# Side-chain changes in a minibinder for glutathione peroxidase

The target was a glutathione peroxidase from Alphaproteobacteria.

Target sequence: MMMRRTLLLALAGLAAAPRTLVAQAAPMSHLSAYAFRFGALNGGDIALADFAGKPILVVNTASQCGYTPQYAGLQALWTRYKDRGLVIIGVPSNDFGGQEPGGAPEIARTAQDDYHVTFPLAAKAAVKGGGAHPFYRWAAAERPREAPRWNFHKYLIGRDGRLKAAFASAVDPSDPGLIVAIETELGA

Starting binder sequence: MRPGFREAIRRIVRLYRRLQREFRRDGYSPEEQREVLQHAKYDIAWNSERAYRRYGRLTREEYEFIMRQFKRYGIEEAIRRLARLLRR

A model of the two together, with the target as the first chain:
């Protein structure tokens, strides 16, 4: 049976919804994190559905921030937990203070060359407001008071693709509460 | 004014001006603005310390002067005081 698109307004707005919004077939579907994908920093895609069954820590990042040293702690979490199923995705963004002005080469130099990050990095994206990447719009709707307010905010997605927790920018990757939340999802 | 000190002040002022534009553009409440400005204060302190200790762009006296503005005054007044030095 041919899949029905949710573009009942398609004729008038054919060019208005050119992308991932179609992640939602009929209104009867509920969104989880698996409805979303990021562009990858070096080309290609990071589809969250590819990590089904694994907890996912999604972190908006910047290269010129006082919290940029958290890359090292995030890498330590990745090294510690990747073989137990943790996924970490860094999402570079210029949305807070203009602290990610550069493109992919500059982002890679900071994260990968300077901090030796080996977890996935998305292409630079907007993470707040109406122009935010669909994942961030979804997460903000799920938890309106816990949306990102600065760089290095963290969302924790559970093994079932549901948004389980958010951690403010100042919460270091070594924070016991963050670690307990990760361990809880790993054991779920 | 020494070039390193001037550049450190310019960086602080540019950050603040950008945040003010973001607050207007995105409709930030006063409480949300205060939260963001606390992050900005942390960022300013971190960058000023690196400019002094790691890069040698600031003298100890210049670094301490910047930190005193933020310790003694509210964030906005500290930045206004620093911005006046750029006009010299």
């Amino acid at each position: 049976m041919m899949m029905r698109r949710t573009l009942l307004l398609a004729l008038a707005g054919l060019a208005a919804a050119p992308r991932t919004l179609v992640a939602q077939a009929a209104p009867m579907s509920h969104l989880s994190a698996y409805a979303f994908r990021f562009g990858a920093l070096n080309g290609g895609d990071i589809a969250l559905a590819d990590f089904a069954g694994k907890p996912i820590l999604v972190v908006n990042t910047a290269s010129q921030c006082g919290y940029t040293p958290q890359y090292a702690g995030l890498q330590a979490l990745w090294t510690r937990y990747k073989d137990r199923g943790l996924v970490i995705i860094g999402v570079p963004s210029n949305d807070f203070g203009g602290q990610e002005p550069g493109g992919a080469p500059e982002i890679a130099r900071t994260a990968q060359d300077d901090y030796h990050v080996t977890f996935p990095l998305a292409a630079k994206a907007a993470v707040k407001g109406g122009g935010a990447h669909p994942f961030y719009r979804w997460a903000a709707a799920e938890r309106p008071r816990e949306a990102p307010r600065w760089n290095f905010h963290k969302y924790l997605i559970g093994r079932d693709g549901r948004l389980k927790a958010a951690f403010a920018s100042a919460v270091d990757p070594s924070d016991p509460g963050l670690i307990v939340a990760i361990e809880t999802e790993l054991g779920a | 004014m020494r070039p390193g000190f001037r550049e450190a002040i310019r960086r602080i002022v540019r950050l603040y001006r950008r945040l003010q534009r973001e607050f207007r553009r995105d409709g930030y409440s006063p409480e949300e603005q205060r939260e963001v400005l606390q992050h900005a204060k942390y960022d300013i302190a971190w960058n000023s310390e690196r400019a002094y200790r790691r890069y040698g762009r600031l003298t100890r006296e210049e670094y301490e002067f910047i930190m005193r503005q933020f310790k003694r005054y509210g964030i906005e007044e500290a930045i206004r005081r620093l911005a006046r030095l750029l006009r010299r």

All structures and effects described here were computed, and none was measured.

## L15S

L15S, in the binder's first helix, was disfavored by the calculation. Leucine had rested against G97 in a target loop, whereas serine made no steady contact, and binder R18 lost its hydrogen bond to the backbone of target N94. Glycine leaves its backbone exposed, and serine was probably too short to cover it. The starting sequence remained the working design.

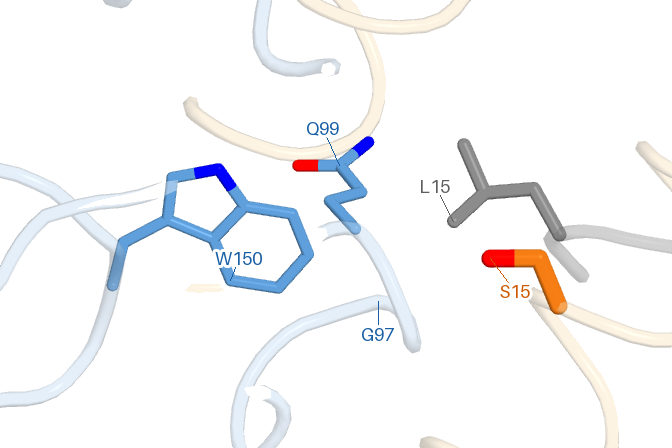
L15S is shown near target G97, Q99 and W150, with the old side chain gray, the new one orange and target residues blue. Each close-up shows one of several predicted models, with close polar atoms joined by dashes; the text follows the consensus of the predictions, so the two can differ.

## E22N + D43Q

E22N + D43Q gave a large predicted loss and was discarded. In the first helix, E22 had formed a salt bridge with target K128; in the second, D43 had hydrogen-bonded to target Q99 and the G66 backbone. The variant removed both negative charges, but the model could not place it reliably, leaving each change's role unknown.

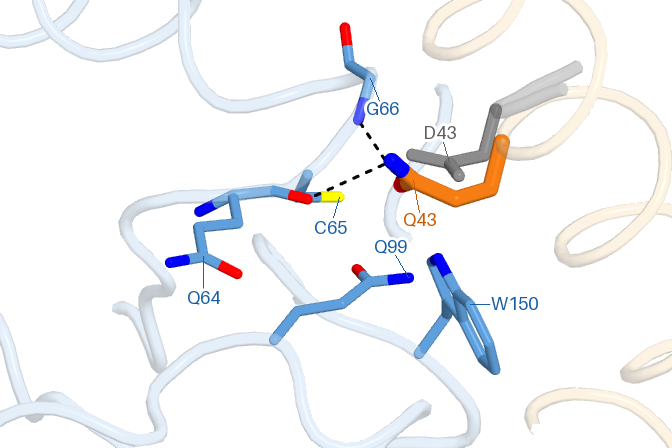
D43Q is shown with target Q64, C65, G66, Q99 and W150.

## L19F + Y28V

L19F + Y28V was much less likely to bind, by the model, and was set aside. Binder L19 had lain against target W150, while Y28, in the loop between the helices, had hydrogen-bonded to target K128. Phenylalanine adds bulk and valine cannot make that side-chain bond, but without a dependable bound structure neither explanation could be confirmed.

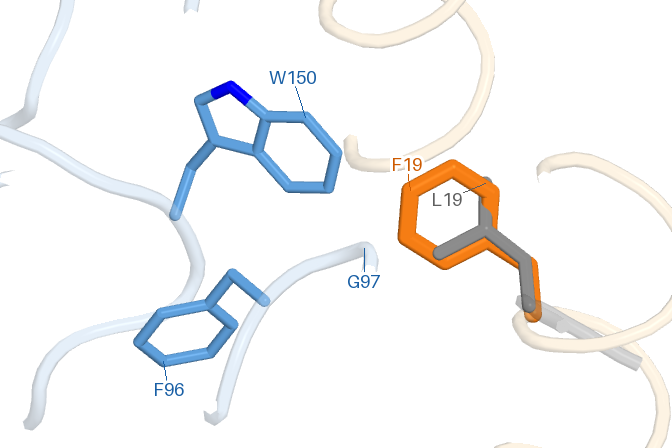
L19F is shown with target F96, G97 and W150.

## L19V

L19V was expected to enhance affinity and entered the working design. Like leucine, valine touched target W150, although binder E35 stopped packing against target R149. A shorter hydrophobic side chain may have fitted more comfortably beside the indole ring, but the contacts alone did not explain the gain.

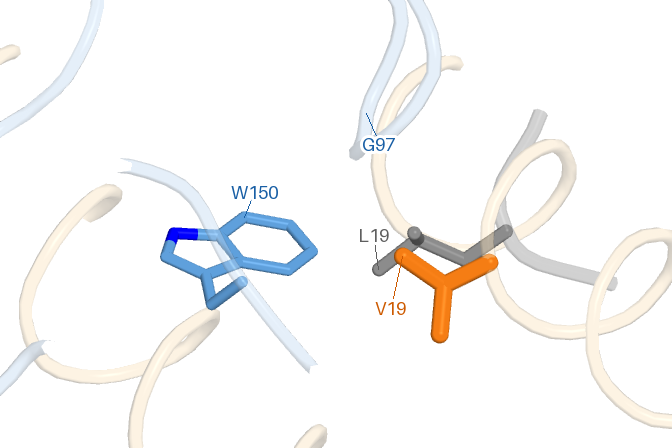
L19V is shown beside target G97 and W150.

## R18P

The calculation strongly disfavored R18P, which was dropped. Arginine had lain against target G97 and hydrogen-bonded to the N94 backbone; proline kept neither interaction. Binder E22 also lost its hydrogen bond to the G97 backbone, and binder D26 and Y28 lost their bonds to target K128. Proline lacks the amide hydrogen a helix needs, so distortion of the first helix could explain this spreading damage.

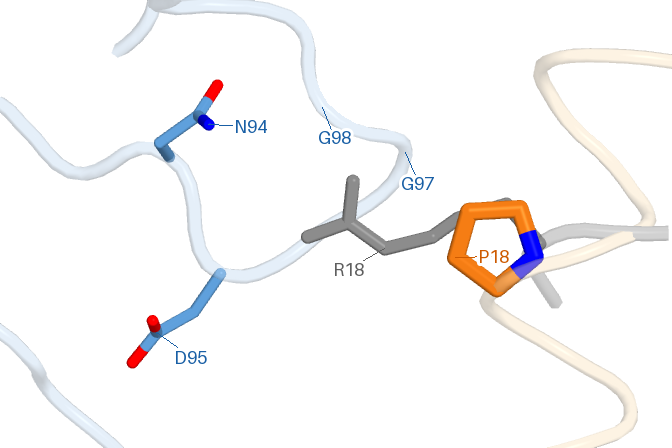
R18P is shown with target N94, D95, G97 and G98.

## V36Y

V36Y, in the second helix, was expected to reduce affinity sharply and was not kept. Valine had sat against target R149 and W150. Tyrosine still touched W150 but met F96 instead of R149. Aromatic neighbors can suit tyrosine, so the result suggested that its ring was too large for this space.

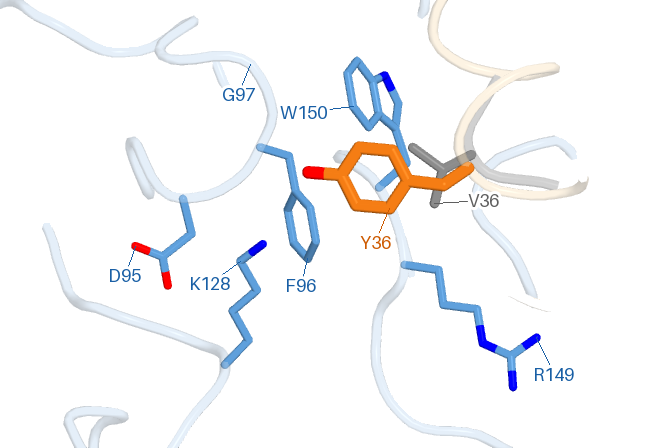
V36Y is shown among target F96, G97, K128, R149 and W150.

## L15F + Y42R

L15F + Y42R produced a predicted gain, and both changes joined V19 in the working design. Phenylalanine kept the contact with target G97 and reached Q99 and W150, plausibly because its broad ring covered more surface. In the second helix, R42 lay along target G66 and Y67, as tyrosine had.

Binder D43 gained packing against Q99 and a hydrogen bond to W150, and binder W46 reached target Q64, while Y28 lost its bond to K128. Neither change was tested alone, so the benefit belonged to the pair.

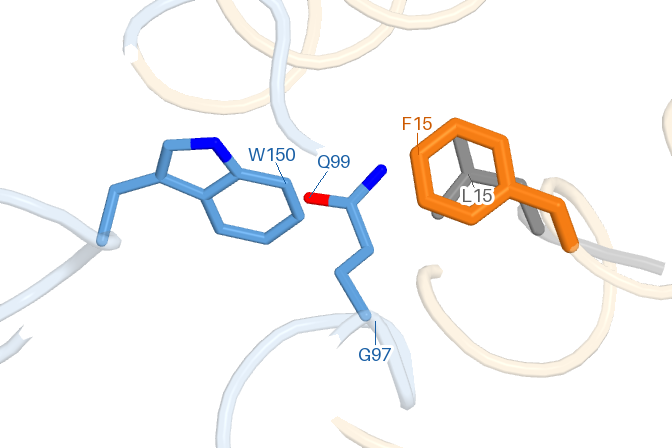
L15F is shown with target G97, Q99 and W150.

## E35N + D43R

E35N + D43R brought a large predicted loss and was rejected. Binder E35 had formed a salt bridge with target R149, whereas neutral asparagine only grazed Y67. At position 43, arginine gave up aspartate's hydrogen bonds to target G66, Q99 and W150, bonding instead to the S63 and Q64 backbone.

The binder shifted, Y28 met W150, and F15 lost touch with G97 and W150. The missing charge pair, the long arginine or both could have displaced it.

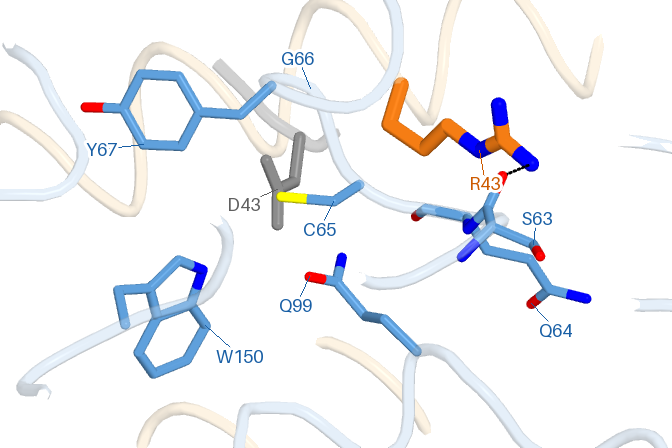
D43R is shown with target S63, Q64, C65, G66, Q99 and W150.

## R18E + W46F

By the model, R18E + W46F was less likely to bind, and the working design stood. Glutamate still touched target G97 but lacked arginine's contact with G98. In the second helix, phenylalanine retained target C65, G66 and P69 but lost Q64 and T68. Both replacements were smaller, so reduced coverage was a plausible cause, though the charge reversal might also have mattered.

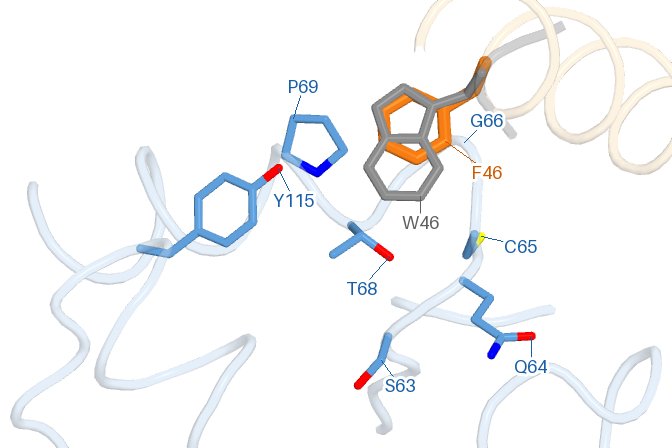
W46F is shown with target Q64, C65, G66, T68 and P69.

## R42W

R42W was disfavored by the calculation, so arginine stayed. Tryptophan still touched target G66 and added a hydrogen bond to its backbone, but it lost Y67, and binder D43 no longer packed against Q99. The new bond apparently did not compensate for the rigid ring's poorer fit.

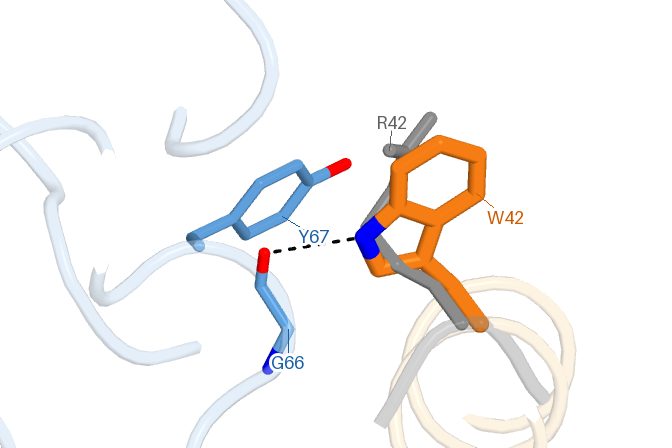
R42W is shown beside target G66 and Y67.

## R42M + R50K

Affinity was expected to fall steeply with R42M + R50K, and neither change was retained. Methionine kept target Y67 but lost G66. Farther along the second helix, R50 had only brushed target D114, and lysine found no steady partner. Binder V19 also separated from W150. The marginal contact of R50 made position 42 the likelier source of the loss, although this variant did not isolate it.

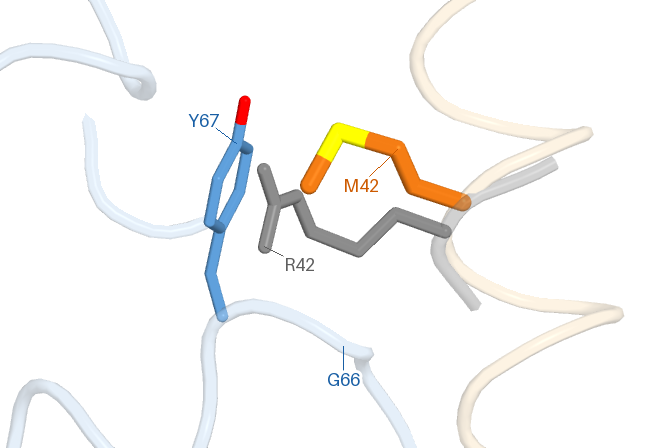
R42M is shown beside target G66 and Y67.

## D43S

The calculation favored D43S, which was carried forward. Serine preserved the packing against target C65 and the hydrogen bonds to Q99 and the G66 backbone, while giving up packing against Q99 and the bond to W150. A small neutral hydroxyl may have satisfied these polar partners without the cost of stripping water from a charged carboxylate.

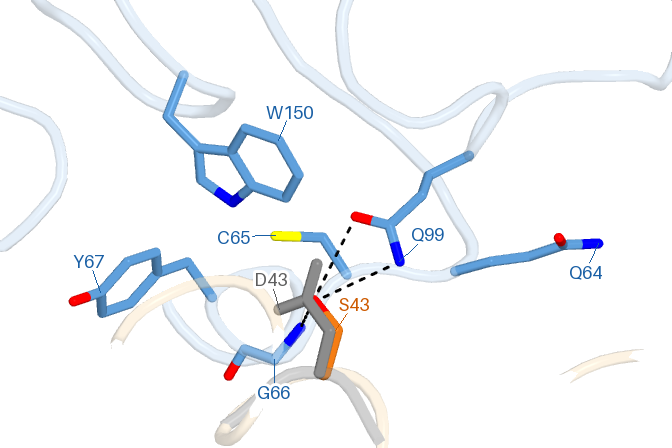
D43S is shown with target C65, G66, Q99 and W150.

## R54I

R54I left predicted affinity essentially unchanged and was not adopted. Arginine, late in the second helix, had formed a salt bridge with target D114, whereas isoleucine made no lasting contact. The bridge apparently contributed little, as is common for charge pairs exposed to water.

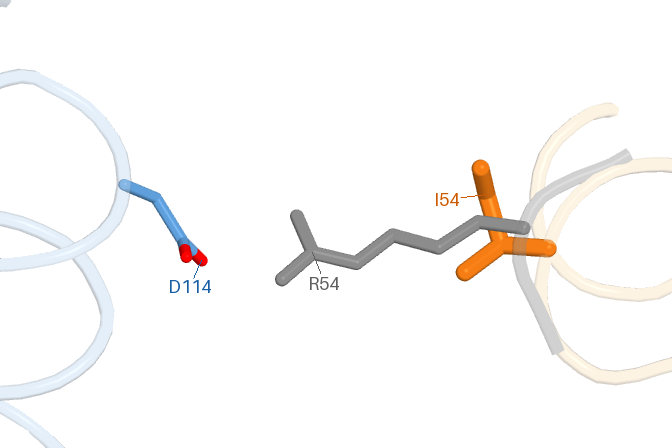
R54I is shown near target D114.

## R50S

The calculation had no clear preference for or against R50S, and the working design kept arginine. The faint contact with target D114 disappeared, while binder N47 came to rest against target Q64. Position 50 therefore seemed to offer little direct support to the interface.

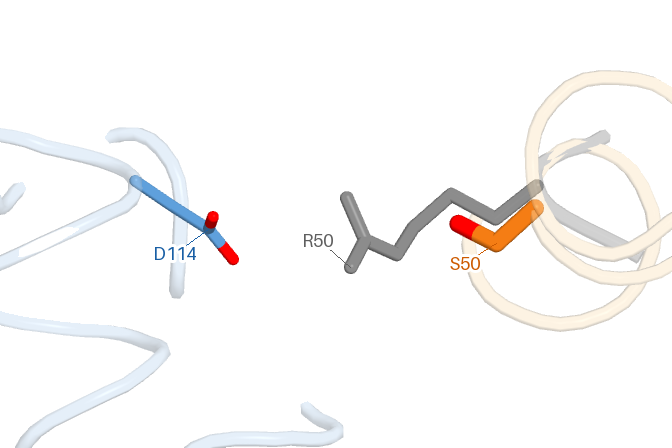
R50S is shown near target D114.

## E35F + S43G

E35F + S43G was strongly disfavored by the calculation and was not taken forward. Phenylalanine exchanged the salt bridge with target R149 for packing against A170. Glycine lost serine's hydrogen bonds and its contact with C65, only skimming G66.

Binder N47 and R50 gained contacts with target Q64 and S63, respectively, but V19 and H39 left W150, and E32 stopped packing against R149. Either loss of polar anchoring could have contributed, as could glycine's tendency to loosen helices.

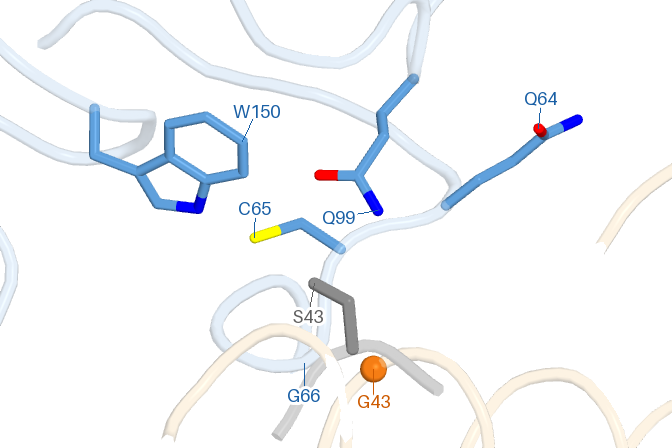
S43G is shown with target Q64, C65, G66, Q99 and W150.

## The final design

The best design carried L15F + L19V + Y42R + D43S. It showed a large predicted gain over the start, and its interface was modelled with confidence.

Final binder sequence: MRPGFREAIRRIVRFYRRVQREFRRDGYSPEEQREVLQHAKRSIAWNSERAYRRYGRLTREEYEFIMRQFKRYGIEEAIRRLARLLRR

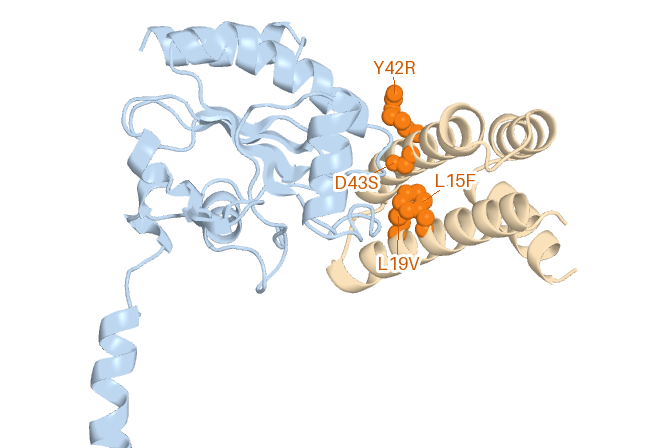
The final complex is shown with the target pale blue, the binder pale orange and side chains differing from the start as orange spheres.

## What this target wants from a binder

The predictions favored close hydrophobic packing around target W150, supplied by binder F15, V19 and V36 and joined by H39, which also hydrogen-bonded to target Y67. Size mattered by position: compact valine suited 19 and 36, while 15 appeared to need enough bulk to cover target G97. Binder R18 and E22 held the neighboring loop through hydrogen bonds to the N94 and G97 backbone.

Along target Q64 to P69, the preferred arrangement was a side chain at 42 that reached both G66 and Y67, a small hydrogen-bonding serine at 43 and a broad tryptophan at 46. Acidic binder residues D26 and E35 complemented target K128 and R149, although their individual worth was never isolated. Positions 50 and 54, near target D114, tolerated loss of arginine.

The calculations argued against serine at 15, proline at 18, tyrosine at 36 and tryptophan at 42. Less certainly, because the evidence came from paired changes, they discouraged removing the acid at 22 or 35, shrinking W46, enlarging position 19, or placing either a long side chain or glycine at 43.